Nanobody design against a rubrerythrin diiron-binding domain protein

A helical surface crowded with charges poses a chemical problem: a binder must compensate for the water it strips from acidic and basic groups while covering the small nonpolar patches between them. The target here, a rubrerythrin diiron-binding domain-containing protein from Bacillota, presents such a surface to a nanobody. All structures and outcomes below are model predictions, untested by experiment.

Target sequence: MYGYMTYTVTPAQLLKAMRGEAEARKYYKQLISMAPNEKEADIIEHFYEDETKHLSKFRMLFEMITGKEPELKNIKSPDFGSYVEGIEQALLDELEAYEFYRDIYLSGNNPLVRDIFLEAFTDENEHAAHLNYLYTKEK

Starting nanobody: QLQLVESGGGLVQAGGSMRLSCAASGFSPDAPMGWHRQAPGKQRELVAKIFGDRTKYDDSVKGRFTISRDNTKNTVYLQMNSLKVEDTAVYYCAARVLVNFKWPDYWGQGTQVTVSS

In silico complex, binder last:
Amino acid sequence: MYGYMTYTVTPAQLLKAMRGEAEARKYYKQLISMAPNEKEADIIEHFYEDETKHLSKFRMLFEMITGKEPELKNIKSPDFGSYVEGIEQALLDELEAYEFYRDIYLSGNNPLVRDIFLEAFTDENEHAAHLNYLYTKEK
Amino acid sequence: QLQLVESGGGLVQAGGSMRLSCAASGFSPDAPMGWHRQAPGKQRELVAKIFGDRTKYDDSVKGRFTISRDNTKNTVYLQMNSLKVEDTAVYYCAARVLVNFKWPDYWGQGTQVTVSS
Repeated sequence: MYGYMTYTVTPAQLLKAMRGEAEARKYYKQLISMAPNEKEADIIEHFYEDETKHLSKFRMLFEMITGKEPELKNIKSPDFGSYVEGIEQALLDELEAYEFYRDIYLSGNNPLVRDIFLEAFTDENEHAAHLNYLYTKEK
Repeated sequence: QLQLVESGGGLVQAGGSMRLSCAASGFSPDAPMGWHRQAPGKQRELVAKIFGDRTKYDDSVKGRFTISRDNTKNTVYLQMNSLKVEDTAVYYCAARVLVNFKWPDYWGQGTQVTVSS
């Protein structure tokens, strides 16, 4: 029977994940403001919603493991020059996040951790597919 | 604790103007918010949406309606100009907020707008 003492994710990994999610939220909010039409804005808004959900679940895990609220510092602002550049960078970032989360999923057998990271890396991969679609349309 | 309260509806002549207000209690100022309407015998439809600095409008209201947000009052407005009889409907304020890892839709009670010819 698993307890919180057998979690297979570390507080450091969770802080990295939460920082990435917080940065992604800011990034997608900026891309939404620059989207050329409502269809593309609506697609990216879904990414923003998913990243908000991921951040919330990672925060819950961090608090369960440590008994403390996480402190996130130095959340980077978006620094791309065009919508298409922002889409391309986001695509690459989603693929990096996908691999990071999948490695955590594969590294242990705690069912709560596995469910949370399974949802996260499958969402990130879905986002990557949509970002590639958007890149193709606007390139 | 989460509550959306519409006000400002009523009877107006075609060509007139009206402003709807939605007081949002317990919502973050960042929450995506909008206005929907439901005419008799029709499905509820999006009228206008605001998220950050982006606004979205149904084609039928573009150029006539303006959505805006006052974060100091946590209130969203719908300014409706050049009203047509076809705009007659119950207008609902809506928001999407993450609650228990889900994105439920929150709705106000609605406010009736009646445009007479």

At the start, binder Asp30 in CDR1 pairs with target Lys29. CDR2 meets the target from Ile32 to Tyr48, and CDR3 continues from Glu49 to Met60. Every change is to the binder, and each candidate is built on the running best and compared with it.

The first candidate combines Pro32Ala, Lys56Arg and Trp103Phe, and is expected to enhance affinity greatly. In CDR1, alanine only grazes target Glu45, as proline does. In CDR2, arginine retains lysine's packing against target Glu38 and its salt bridge to Asp42. In CDR3, phenylalanine still rests on target Glu49 and Thr52 but lacks tryptophan's hydrogen bond to the Glu49 backbone. These contacts do not explain the gain, and all three changes carry forward together.

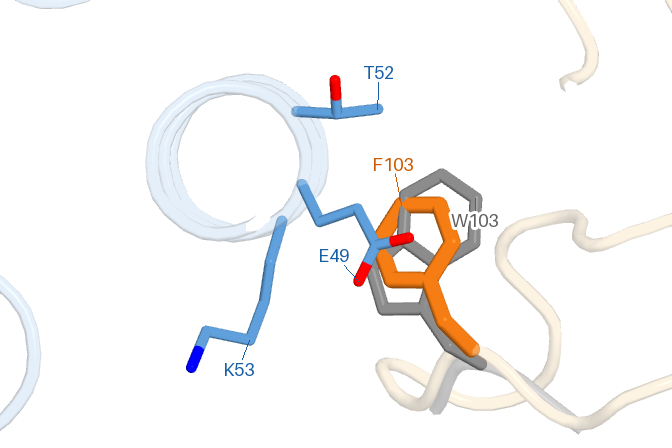
Trp103Phe, with the old side chain gray, the new one orange, and target Glu49, Thr52 and Lys53 blue. These views use one predicted model apiece and draw its polar contacts as dashes; the text counts only contacts that most of the models share.

With Phe51Leu, Arg96Leu and Phe103Asp, computed binding goes down sharply, and no reliable pose emerges. The changes remove a CDR2 ring lying against target Ile32, Glu45 and Tyr48, eliminate a CDR3 salt bridge to target Glu49, and put a carboxylate near that same acid. Any of these could contribute.

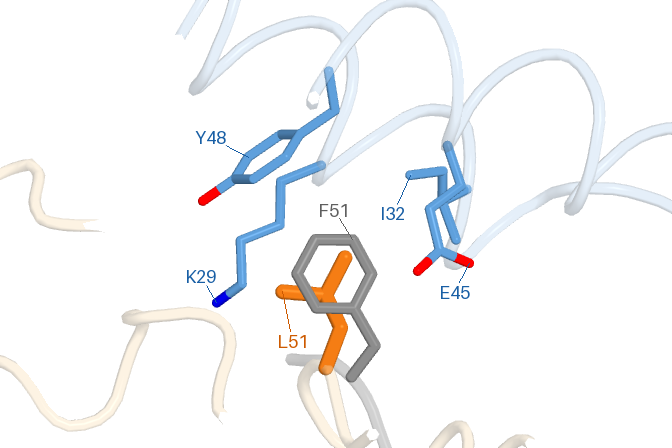
Phe51Leu beside target Lys29, Ile32, Glu45 and Tyr48.

Pairing Phe103Tyr with Asp105Pro in CDR3 is predicted to be very damaging. The model cannot place this binder with confidence. Tyrosine adds a hydroxyl near target Glu49 and Thr52. Binder Asp105 has no stable target contact, but proline restricts the backbone and might reshape the loop.

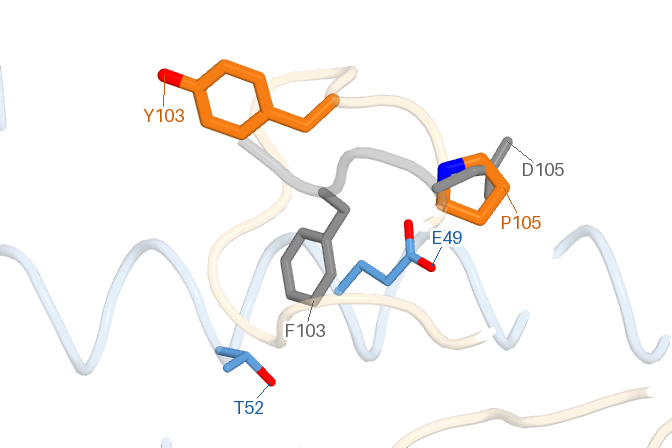
Phe103Tyr and Asp105Pro overlaid on the earlier pose, with target Glu49 and Thr52.

Pro104Arg, also in CDR3, is predicted to be advantageous and joins the running best. Neither residue touches the target consistently, yet new packing appears elsewhere: binder Phe51 against target Lys29, and binder Arg96 against target Glu49. Replacing proline may let the loop settle differently, or the positive charge may suit this acid-rich site.

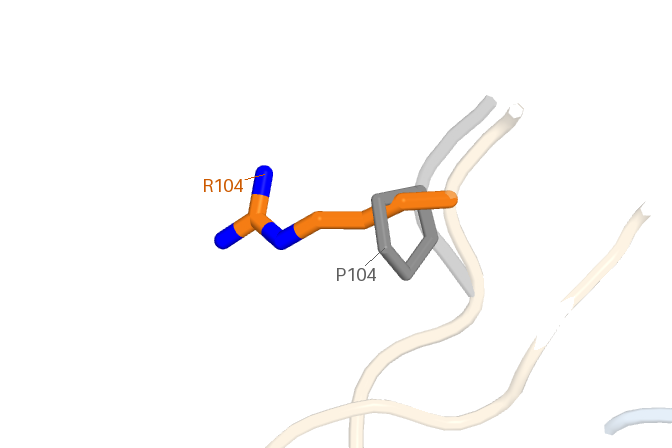
Pro104Arg, with no target residue near enough to draw.

The candidate carrying Arg54Ile and Phe101Tyr is less likely to bind, by the model, and is set aside. In CDR2, Arg54 forms a salt bridge with target Glu38, hydrogen bonds to the target backbone at Ile32 and Ala35, and lies against those two residues and Ala41. Isoleucine offers only packing, against target Lys29, Ile32 and Ser33. Binder Asp30 also loses its salt bridge, although binder Arg56 gains contact with target Ala41 and a bridge to Glu45. In CDR3, Tyr101 covers target Ser56, Lys57 and Met60 just as phenylalanine does, so Arg54Ile is the likelier cause, though it is not isolated.

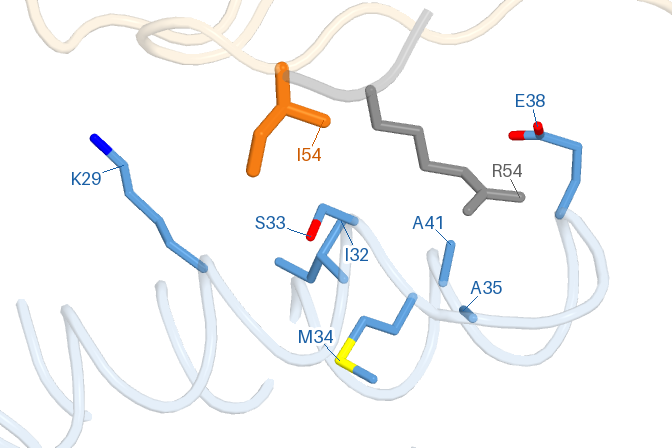
Arg54Ile among target Lys29, Ile32, Ser33, Ala35, Glu38 and Ala41.

Asp30Leu, Arg56Gln and Arg96Tyr together are expected to reduce affinity greatly. The original side chains form salt bridges with target Lys29, Asp42 and Glu49, respectively. All the replacements are neutral, which may be why the model finds no convincing complex.

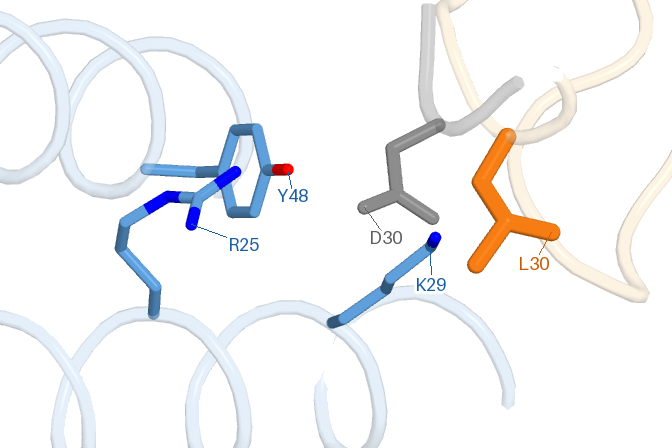
Asp30Leu superimposed on the earlier pose, near target Arg25, Lys29 and Tyr48.

For Ala32Ser, Arg56Tyr and Leu98Ile, predicted binding is much reduced, and the pose is uncertain. Serine adds a hydroxyl at the fringe of the interface, tyrosine cannot replace the charge facing target Asp42, and isoleucine alters the CDR3 surface lying against target Thr52 and Lys53. Their effects cannot be separated here.

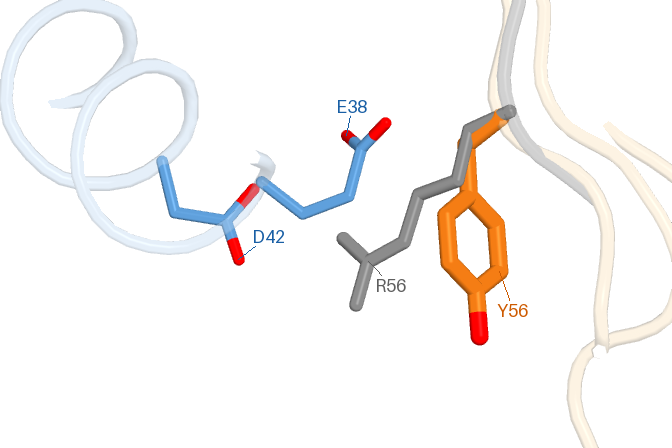
Arg56Tyr laid onto the earlier pose, with target Glu38 and Asp42.

Combining Ala32Pro, Arg56Tyr and Phe103Asp makes the nanobody far less likely to bind, by the model. No dependable pose results. Proline restores the starting residue, while the other changes remove the charge paired with target Asp42 and swap a ring for an acid beside target Glu49, where repulsion is plausible.

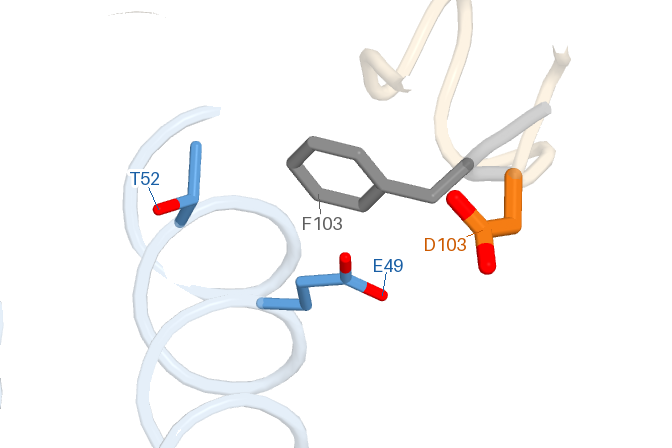
Phe103Asp overlaid on the earlier pose, beside target Glu49 and Thr52.

The next candidate has Phe51Leu, Arg56Asp and Phe101Gly, and its computed binding goes down steeply. Its placement is unresolved. Both CDR2 and CDR3 lose an aromatic ring that covers target surface, and the charge reversal probably turns attraction to target Asp42 into repulsion.

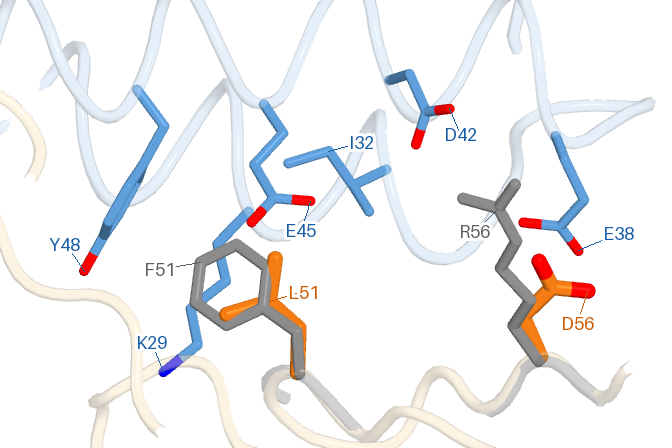
Phe51Leu and Arg56Asp on the earlier pose, with target Lys29, Ile32, Glu38, Asp42, Glu45 and Tyr48.

Asp30Ile alone is predicted to be severely damaging, leaving no trustworthy pose. Aspartate pairs with target Lys29, whereas isoleucine offers that charge only hydrocarbon. This suggests that the CDR1 salt bridge matters, and that its loss may also hurt the earlier Asp30Leu candidate.

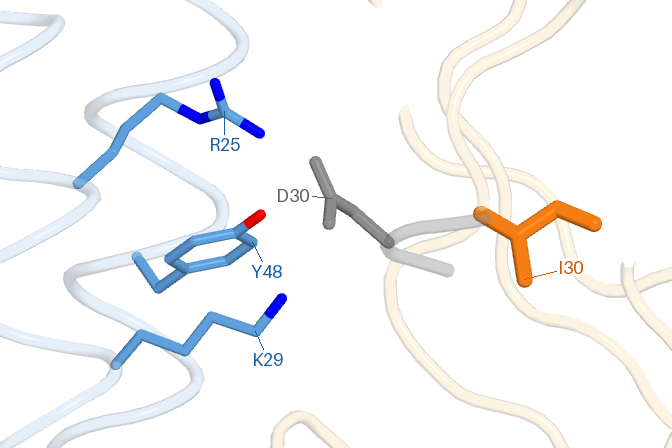
Asp30Ile superimposed on the earlier pose, near target Arg25, Lys29 and Tyr48.

With Leu98Ile by itself, predicted binding is greatly reduced. Leucine sits against target Thr52 and Lys53, while its isomer yields no well-defined complex. Isoleucine branches closer to the backbone, so shape or loop conformation probably matters more here than hydrophobicity. This change could suffice to explain the earlier triple that contains it.

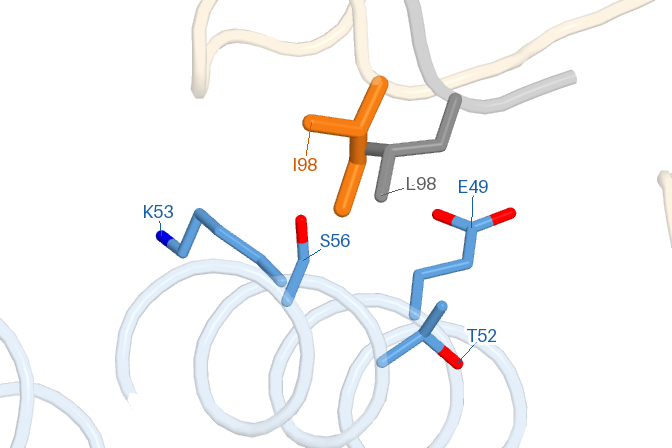
Leu98Ile beside target Glu49, Thr52, Lys53 and Ser56.

Phe101Leu with Phe103Asp is expected to reduce affinity markedly. The model settles on no clear pose once CDR3 loses its rings over target Ser56, Lys57 and Met60 and over target Glu49 and Thr52. Each candidate with binder Asp103 fares poorly, consistent with charge repulsion, but each also carries other changes.

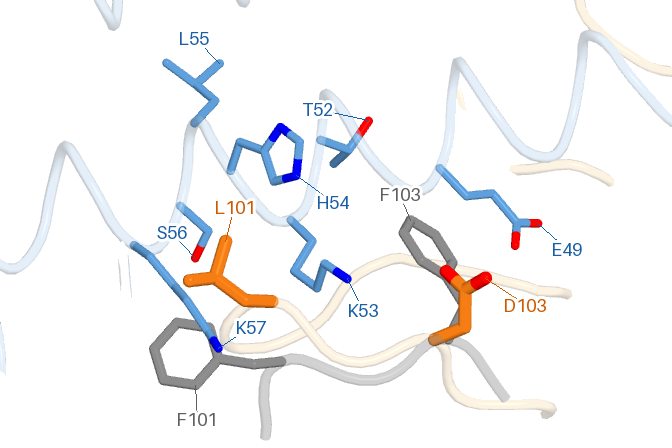
Phe101Leu and Phe103Asp on the earlier pose, along target Glu49 and Thr52 through Lys57.

When Asp30Tyr accompanies Phe51Glu, computed binding goes far down and the binder's position is doubtful. Target Lys29 loses its acidic partner at binder position 30. Glutamate also replaces a ring spanning target Lys29, Ile32, Glu45 and Tyr48, probably a poor setting for a partly buried negative charge.

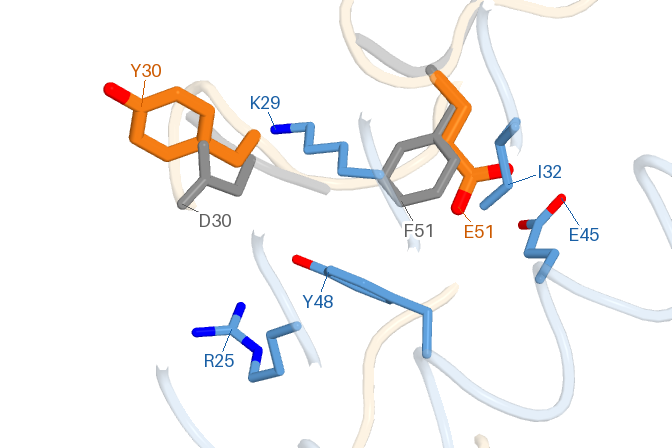
Phe51Glu and Asp30Tyr on the earlier pose, with target Arg25, Lys29, Ile32, Glu45 and Tyr48.

With Lys49Arg in CDR2 and Val97Ala in CDR3, predicted binding is improved, and both changes enter the running best. Arginine preserves the salt bridge to target Glu45, perhaps with better geometry from its broad guanidinium group. Binder position 97 has no persistent target contact before or after, so any effect there is probably indirect. Neither change can be credited alone.

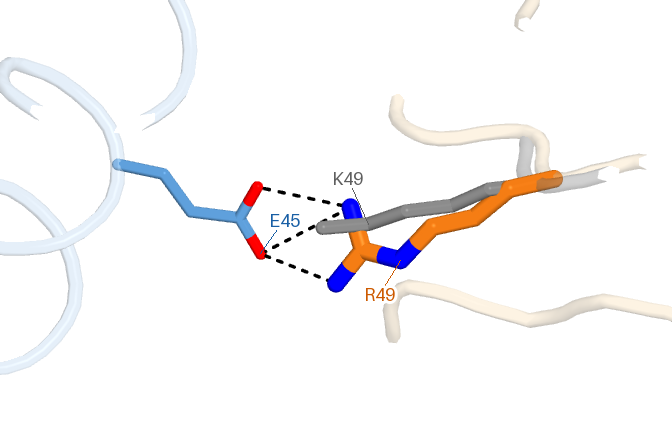
Lys49Arg facing target Glu45.

Phe103Tyr on its own is predicted to be tolerated, with computed binding about unchanged, and is not carried forward. The ring stays against target Glu49 and Thr52 and adds a hydrogen bond to Thr52, which may merely repay the cost of desolvating the hydroxyl. This points to Asp105Pro as the problem in the earlier pair, although the surrounding sequence now differs.

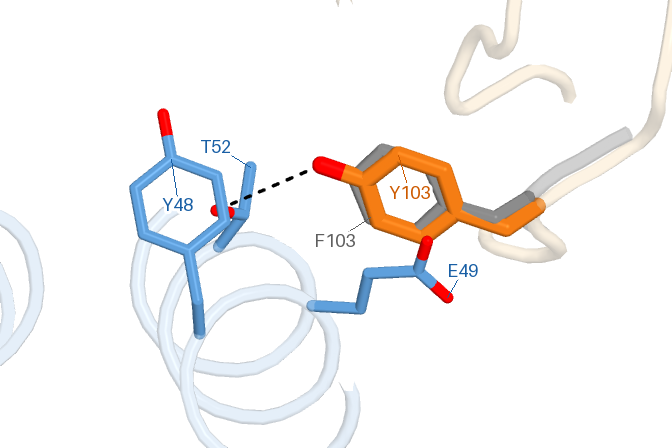
Phe103Tyr beside target Tyr48, Glu49 and Thr52.

The best design overall carries Pro32Ala, Lys49Arg, Lys56Arg, Val97Ala, Trp103Phe and Pro104Arg. Its interface is modelled with confidence, and its predicted binding is greatly improved over the start.

Final sequence: QLQLVESGGGLVQAGGSMRLSCAASGFSPDAAMGWHRQAPGKQRELVARIFGDRTRYDDSVKGRFTISRDNTKNTVYLQMNSLKVEDTAVYYCAARALVNFKFRDYWGQGTQVTVSS

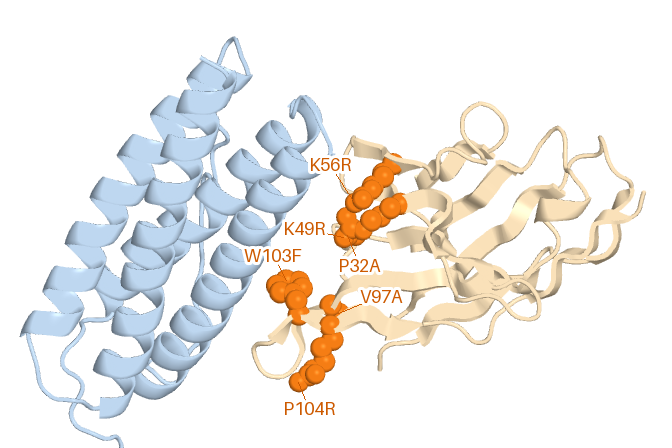
The final complex, with the target pale blue, the binder pale orange, and side chains that differ from the start as orange spheres.

The predictions favor a binder that matches this target's charges. Binder arginines 49, 54, 56 and 96 pair with target Glu45, Glu38, Asp42 and Glu49, respectively, with Arg54 also hydrogen bonding to the target backbone, while binder Asp30 pairs with target Lys29. For packing, they favor aromatic rings at binder positions 51 and 101, leucine at 98, and phenylalanine or tyrosine at 103. Away from direct contact, arginine is preferred to proline at 104. They argue most directly against isoleucine at binder position 30 or 98. On evidence from combined changes only, they also discourage removing the interface's positive charges, placing acids at 51, 56 or 103, and introducing proline at 105.